Side-chain replacements in an antibody Fv against a DUF1904 family protein

The target was a DUF1904 family protein from Bacillota: MPQLIFKGVKREDTIELSSKLPEKLSEMTGTPIDYFTIERPMTEYFSNGKEFEMYPLIEVIQFDRGLSLEKKMAELIQTEVKNLGYSECEVYFTHVSEDDYYE

The starting Fv, numbered sequentially along each chain (H: heavy, L: light, target residues unprefixed): VH: QVQLVQSGAEVKKPGASVKVSCKASGYTNGVNIIEWVRQAPRQGLEWMGEIDANIDWLRLNQKFKDRVTMTRDTSTSTVYMELSSLRSEDTAVYYCARNEIKQTLLYWGQGTLVTVSS VL: DIVMTQTPLSLSVTPGQPASISCRSSQSLLHSRGRSLLYWYLHKPGQPPQLLIYEGSTRASGVPDRFSGSGSGTDFTLKISRVEAEDVGVYYCMQDSELPYTFGGGTKVEIK

Backbone model:
Amino acid sequence: MPQLIFKGVKREDTIELSSKLPEKLSEMTGTPIDYFTIERPMTEYFSNGKEFEMYPLIEVIQFDRGLSLEKKMAELIQTEVKNLGYSECEVYFTHVSEDDYYE
Amino acid sequence: QVQLVQSGAEVKKPGASVKVSCKASGYTNGVNIIEWVRQAPRQGLEWMGEIDANIDWLRLNQKFKDRVTMTRDTSTSTVYMELSSLRSEDTAVYYCARNEIKQTLLYWGQGTLVTVSS
Amino acid sequence: DIVMTQTPLSLSVTPGQPASISCRSSQSLLHSRGRSLLYWYLHKPGQPPQLLIYEGSTRASGVPDRFSGSGSGTDFTLKISRVEAEDVGVYYCMQDSELPYTFGGGTKVEIK
Repeated sequence: MPQLIFKGVKREDTIELSSKLPEKLSEMTGTPIDYFTIERPMTEYFSNGKEFEMYPLIEVIQFDRGLSLEKKMAELIQTEVKNLGYSECEVYFTHVSEDDYYE
Repeated sequence: QVQLVQSGAEVKKPGASVKVSCKASGYTNGVNIIEWVRQAPRQGLEWMGEIDANIDWLRLNQKFKDRVTMTRDTSTSTVYMELSSLRSEDTAVYYCARNEIKQTLLYWGQGTLVTVSS
Repeated sequence: DIVMTQTPLSLSVTPGQPASISCRSSQSLLHSRGRSLLYWYLHKPGQPPQLLIYEGSTRASGVPDRFSGSGSGTDFTLKISRVEAEDVGVYYCMQDSELPYTFGGGTKVEIK
């Protein structure tokens, strides 16, 4: 576990990210690559009474890795997403407590 | 056990360049970004930048105004810090270091003394 | 850049007596979960710096319990309950809340 949730990213682009981004994050963090999962939710967005095309908004679900490392992870994710032609990419972290995680 | 082994001491003239190496060995589950920190005589510690040995990741302290270059050799897990246009104020011990989760600058190399004198 | 200010610049301590070192940051280092991105290092002569305290108050592995960190936000203190000869060196605070990482100016601790 880290679980990466790609909101506002096209299916084809998520497939491409899944081939490279886990390897880079695994290298940066020292986390085994098979701990990473990629998810793309099928979500509709709305604003001001109309359908809204969502910018990339990436959620990372993991144990708390500290602010400094997580900031670097976010920058790496943002760079890789923008390299696919997206003008924006925002990242946030959702922490799971080890006490709440059952293996 | 994580070990960081640096290249040996150097004496340089003003205006020259110096290239310090840092080889990581014995690591398994640590953060793989290598940090560079220096300390001049009678001065505090100063962060210079960071680089990953295996991916395209590089962040530099703007204070050095493009005098610092960091490179890597992925085949040997070695990173390099090069400081150009050396001045006497660059005389310092140069350290490479690594982080662990939450424990920033936990593992340090032995240090490399660079002396800049005419 | 976040400016880290340490006081005092030096301490001369009788062996067995307590010592206290202050560090102040120019902006808050507090993380949303009540932890601060503040670290304490000891730089002994002839050795690389050694991590003593991380996240404001947590001792690094192998660090004696006579060392303790306290404080939050912008004001932090490192305490040594009983100074020993091996504690001589320069103590630095450091922040990694944002780049560049910045260190305090150091506090030299000597034995009287």

All structures and changes in binding were computed, not measured.

The first trial, H:N99V+L:D96I, left binding essentially unaffected according to the structural model. H:Val99 packed against Lys72, which the asparagine had only grazed, while L:Ile96 stayed against Ser68 but lost the aspartate's hydrogen bonds to it. The gain and loss may have cancelled. The starting design remained the incumbent.

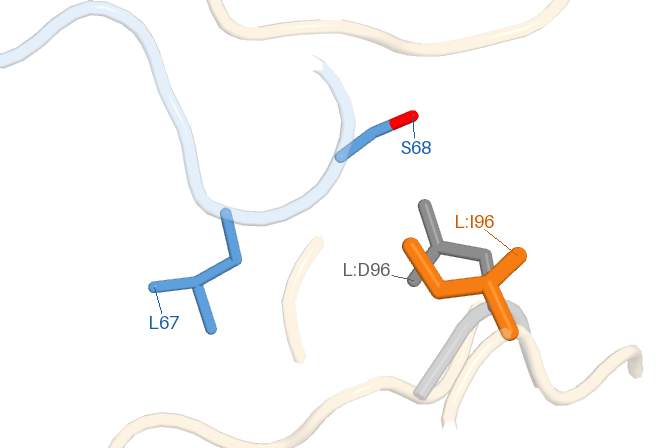
L:D96I beside Leu67 and Ser68, with the old binder laid onto the new pose (old side chain gray, new orange, target blue). Throughout, dashed lines are the polar contacts of just the one model drawn; the text follows the consensus of the predictions, so the two can differ.

Next, H:K102Y+L:L37F was predicted to help binding. H:Tyr102 gave up the lysine's salt bridge to Asp64, but hydrogen-bonded to that residue's backbone and extended the packing along Asp64 and Arg65 to Gly66. L:Phe37 kept the Leu67 contact and also reached Lys71. Broad aromatic rings plausibly covered this surface better, though neither replacement was tested alone. Both were carried forward.

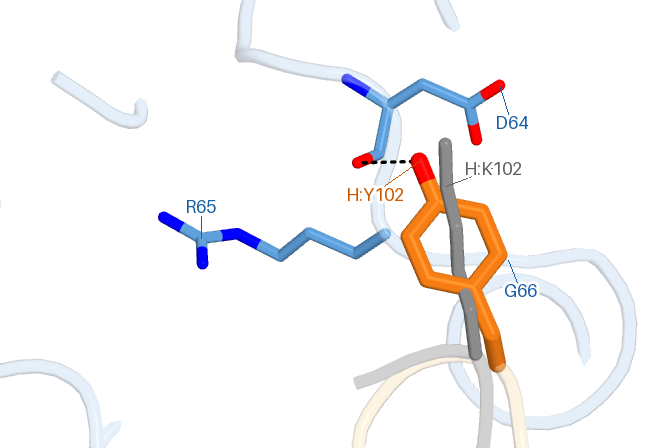
H:K102Y beside Asp64, Arg65 and Gly66.

The H:R59K+H:Y102R change seemed to hurt in the prediction. H:Lys59 preserved the salt bridge to Glu75, whereas H:Arg102 packed only against Gly66, losing the tyrosine's contacts with Asp64 and Arg65. Two hydrogen bonds to Ser68 also disappeared. Poorer coverage of this region was a likely cause, and the incumbent stayed.

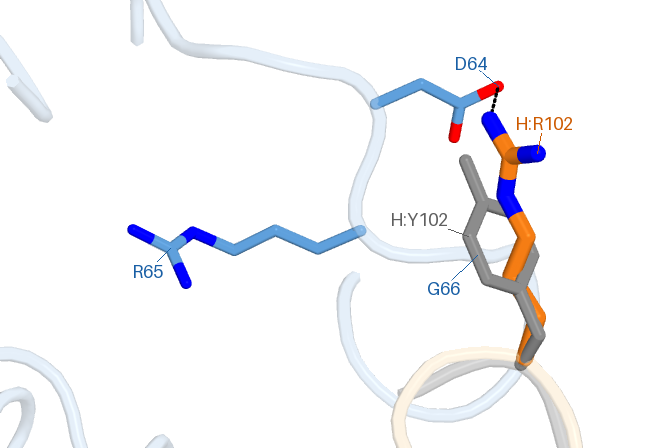
H:Y102R beside Asp64, Arg65 and Gly66.

The binder bearing L:F37Q+L:D96S was predicted to underperform the incumbent badly. L:Gln37 touched Leu67 but no longer Lys71, and the shorter L:Ser96 lost the hydrogen bond to Ser68. H:Thr104 and L:Glu55 also lost their holds on Ser68 and Leu67 respectively, suggesting a general loosening around the start of this target helix. The pair was dropped.

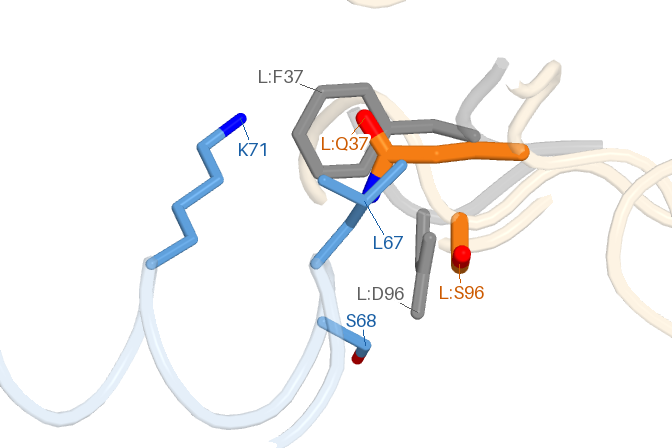
L:F37Q+L:D96S beside Leu67, Ser68 and Lys71.

When H:I101D+H:T104P was introduced, predicted binding improved. H:Asp101 packed against Arg65 as the isoleucine had, and added a salt bridge to it. H:Pro104 replaced the threonine's hydrogen bond to Ser68 with packing, and L:Tyr101 came to rest against Lys72. Pairing the arginine's charge was an appealing explanation, but the proline may have contributed too. This became the incumbent.

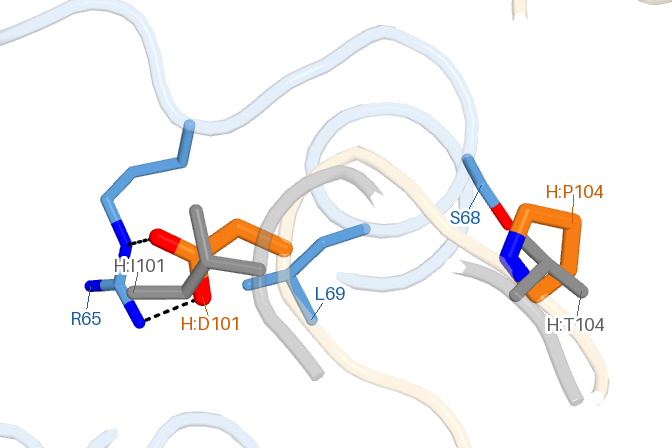
H:I101D+H:T104P beside Arg65, Ser68 and Leu69.

H:I33E+H:W57I was assessed next, and the modelled binder fell far below the incumbent. H:Glu33 traded packing against Met28 for a salt bridge to Lys72. H:Trp57 had spanned Met28, Lys72, Glu75 and Leu76, whereas isoleucine merely brushed Met28. Another acid for a lysine already paired with H:Glu35 and H:Glu50 probably could not repay so much lost packing. Neither was kept.

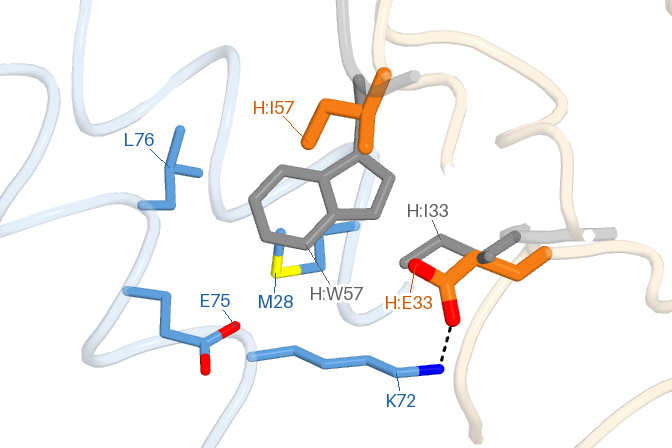
H:I33E+H:W57I beside Met28, Lys72, Glu75 and Leu76.

According to the structural model, H:D52N+H:D101I+L:H31K sharply decreased binding. The old residues had contacted Glu27, Arg65 and Leu67 respectively. Isoleucine could not keep the Arg65 salt bridge, but the variant could not be placed reliably on the target, so no new contacts were available to explain the drop. The incumbent stood.

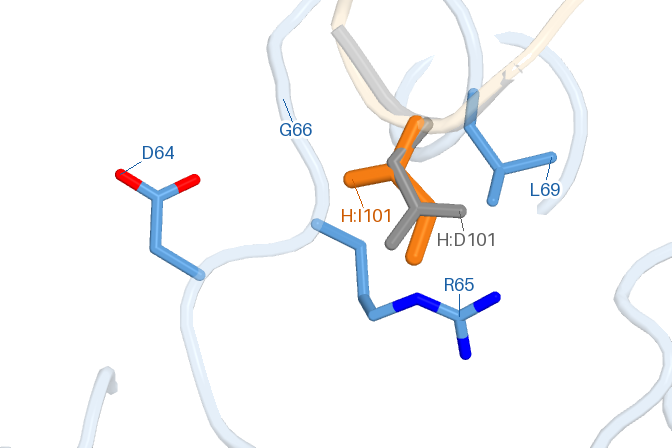
H:D101I laid onto the earlier pose, near Asp64, Arg65, Gly66 and Leu69.

For this binder, H:E35D+H:D52K was predicted to hinder binding severely. Again, no dependable pose emerged. Shortening H:Glu35 may have broken its salt bridge to Lys72, and H:Lys52, although opposite in charge to nearby Glu27, may have been too long to fit. Both explanations were conjecture, and the pair was discarded.

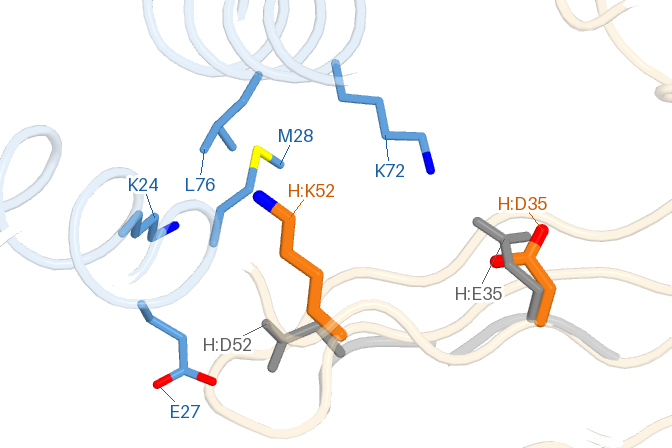
H:E35D+H:D52K laid onto the earlier pose, near Glu27, Met28 and Lys72.

The L:R33D+L:S97L change seemed to do little to computed binding. L:Arg33 had no consistent target contact in the incumbent, and the aspartate only skimmed Leu67. L:Leu97 lost the serine's backbone hydrogen bond with Lys71. Both positions appeared peripheral, and the incumbent was retained.

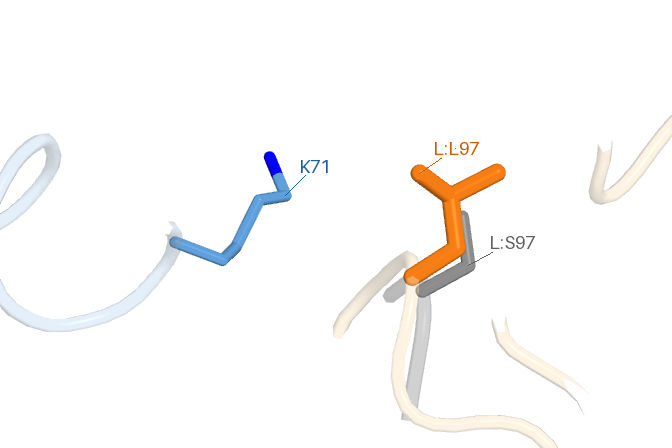
L:S97L beside Lys71.

The binder bearing H:D52N+H:N54L performed like the incumbent in the prediction. H:Asn52 turned a like-charge approach to Glu27 into a hydrogen bond, while H:Leu54 kept the packing against Glu27 but lost the hydrogen bond from that position. One bond had effectively moved along the loop, perhaps explaining the tie. Neither replacement was adopted.

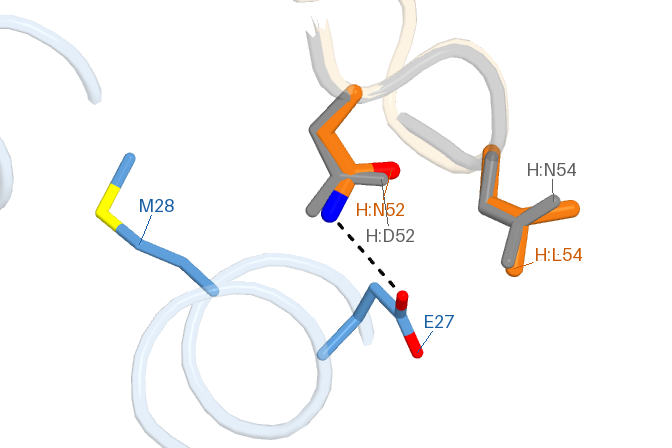
H:D52N+H:N54L beside Glu27 and Met28.

When H:D52V+H:N54Y+L:R33D went into the incumbent, modelled binding improved. H:Val52 removed the acid beside Glu27 and packed against Met28, a suitable partner for a small hydrophobic group. H:Tyr54 lay against Glu27 without the former hydrogen bond, and L:Asp33 again hardly reached Leu67. Nearby, H:Asp56 gained a salt bridge to Lys24, although it also approached the like-charged Glu80. The contacts pointed to the heavy-chain pair without isolating either replacement. All three were carried forward.

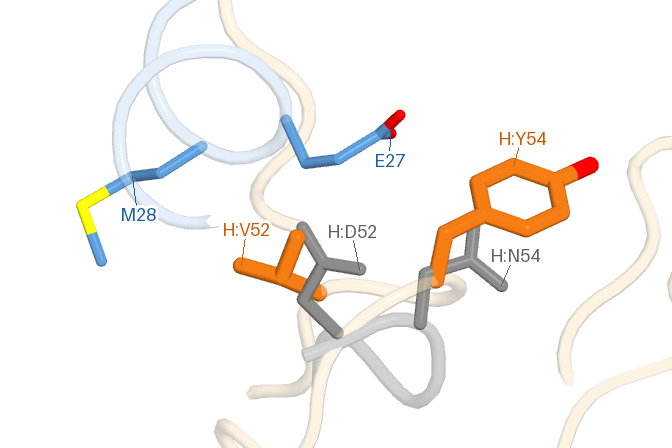
H:D52V+H:N54Y beside Glu27 and Met28.

The next trial assessed H:W57Y+L:E55V, and the binder was predicted to underperform the incumbent. H:Tyr57 retained Met28 but lost the tryptophan's reach to Lys72, Glu75 and Leu76. L:Val55 still packed against Leu67 but could not hydrogen-bond to its backbone as the glutamate had. Either loss could have mattered, and both replacements were dropped.

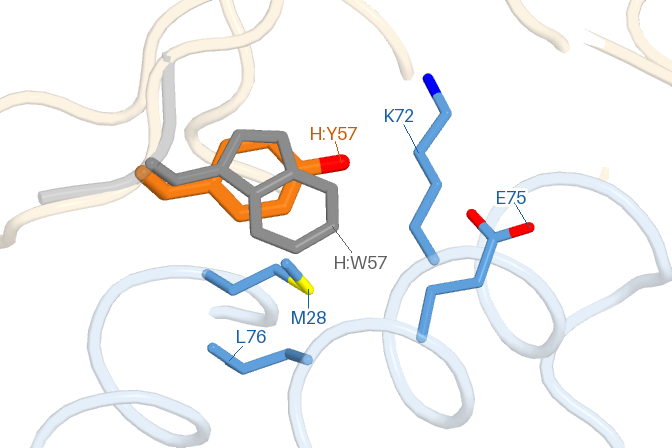
H:W57Y beside Met28, Lys72, Glu75 and Leu76.

In the structural model, H:N29I+L:R35F+L:D96S greatly decreased binding. H:Asn29 had scarcely met Gly30, but L:Arg35 had paired with Asp64 and packed against Leu67, and L:Asp96 had hydrogen-bonded to Ser68. The new pose was too uncertain to read, so loss of those polar anchors was only a plausible cause. The incumbent stayed.

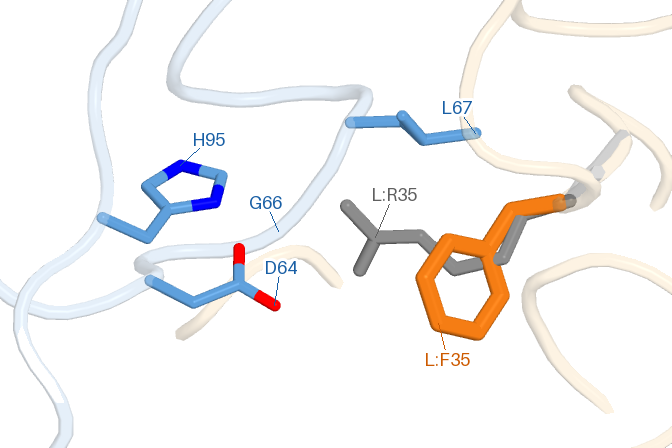
L:R35F laid onto the earlier pose, near Asp64, Gly66, Leu67 and His95.

For this binder, H:N29F+H:Y54F was predicted to be roughly binding-neutral. H:Phe29 went from the asparagine's glancing contact with Gly30 to no lasting contact, and H:Phe54 packed against Glu27 as tyrosine had, suggesting that the hydroxyl was dispensable. The pair was not kept.

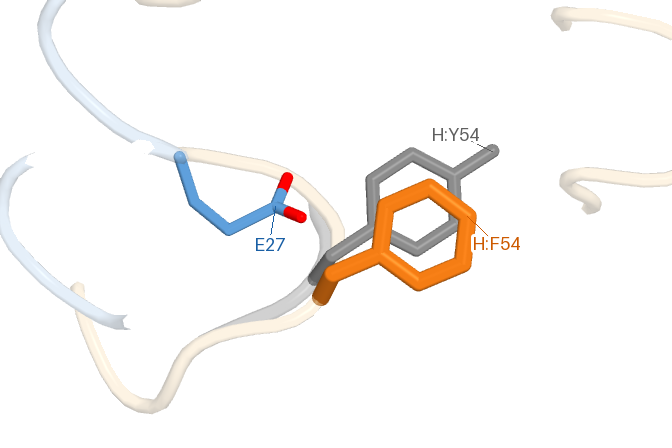
H:Y54F beside Glu27.

The H:D101E+L:S97D change seemed to make little difference to predicted binding. H:Glu101 preserved the packing and salt bridge with Arg65. L:Asp97 kept the backbone hydrogen bond with Lys71 and added a salt bridge, while H:Trp57 lost contact with Lys72. The contacts did not clearly explain why the extra charge pair brought no gain, and the incumbent remained.

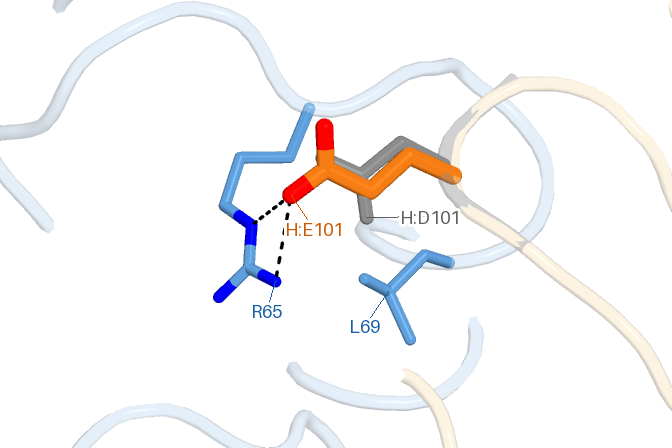
H:D101E beside Arg65 and Leu69.

The best design overall carried H:D52V+H:N54Y+H:I101D+H:K102Y+H:T104P+L:R33D+L:L37F and was predicted to bind far better than the start: VH: QVQLVQSGAEVKKPGASVKVSCKASGYTNGVNIIEWVRQAPRQGLEWMGEIVAYIDWLRLNQKFKDRVTMTRDTSTSTVYMELSSLRSEDTAVYYCARNEDYQPLLYWGQGTLVTVSS VL: DIVMTQTPLSLSVTPGQPASISCRSSQSLLHSDGRSFLYWYLHKPGQPPQLLIYEGSTRASGVPDRFSGSGSGTDFTLKISRVEAEDVGVYYCMQDSELPYTFGGGTKVEIK

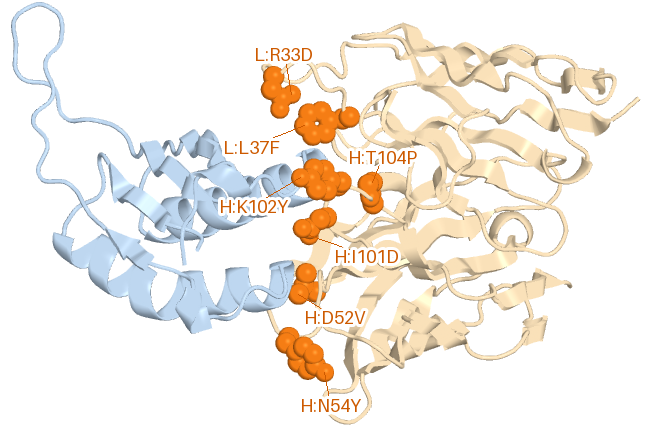
The final complex, with the target pale blue, the binder pale orange and the side chains differing from the start as orange spheres.

Taken together, the predictions favored broad packing supported by matched charges. Across the target's helices, that meant H:Trp57 spanning Met28, Lys72, Glu75 and Leu76, hydrophobic H:Ile33 and H:Val52 against Met28, and tyrosine or phenylalanine at H:54 against Glu27. H:Glu35 and H:Glu50 supplied acids for Lys72, H:Asp56 one for Lys24, and H:Arg59 a positive charge for Glu75.

From Asp64 to Lys71, the favored designs had H:Tyr102 along the loop, either acid at H:101 for Arg65, L:Arg35 for Asp64, L:Phe37 over Leu67 and Lys71, and H:Pro104 against Ser68. L:Glu55 and L:Asp96 provided hydrogen bonds to the Leu67 backbone and to Ser68. H:29, L:33 and L:97 looked more permissive.

The predictions argued against shrinking H:Trp57, swapping the rings at H:102 or L:37 for flexible polar chains, and removing established polar anchors without a compensating contact. Because every trial combined replacements, these preferences for individual positions remained inferences.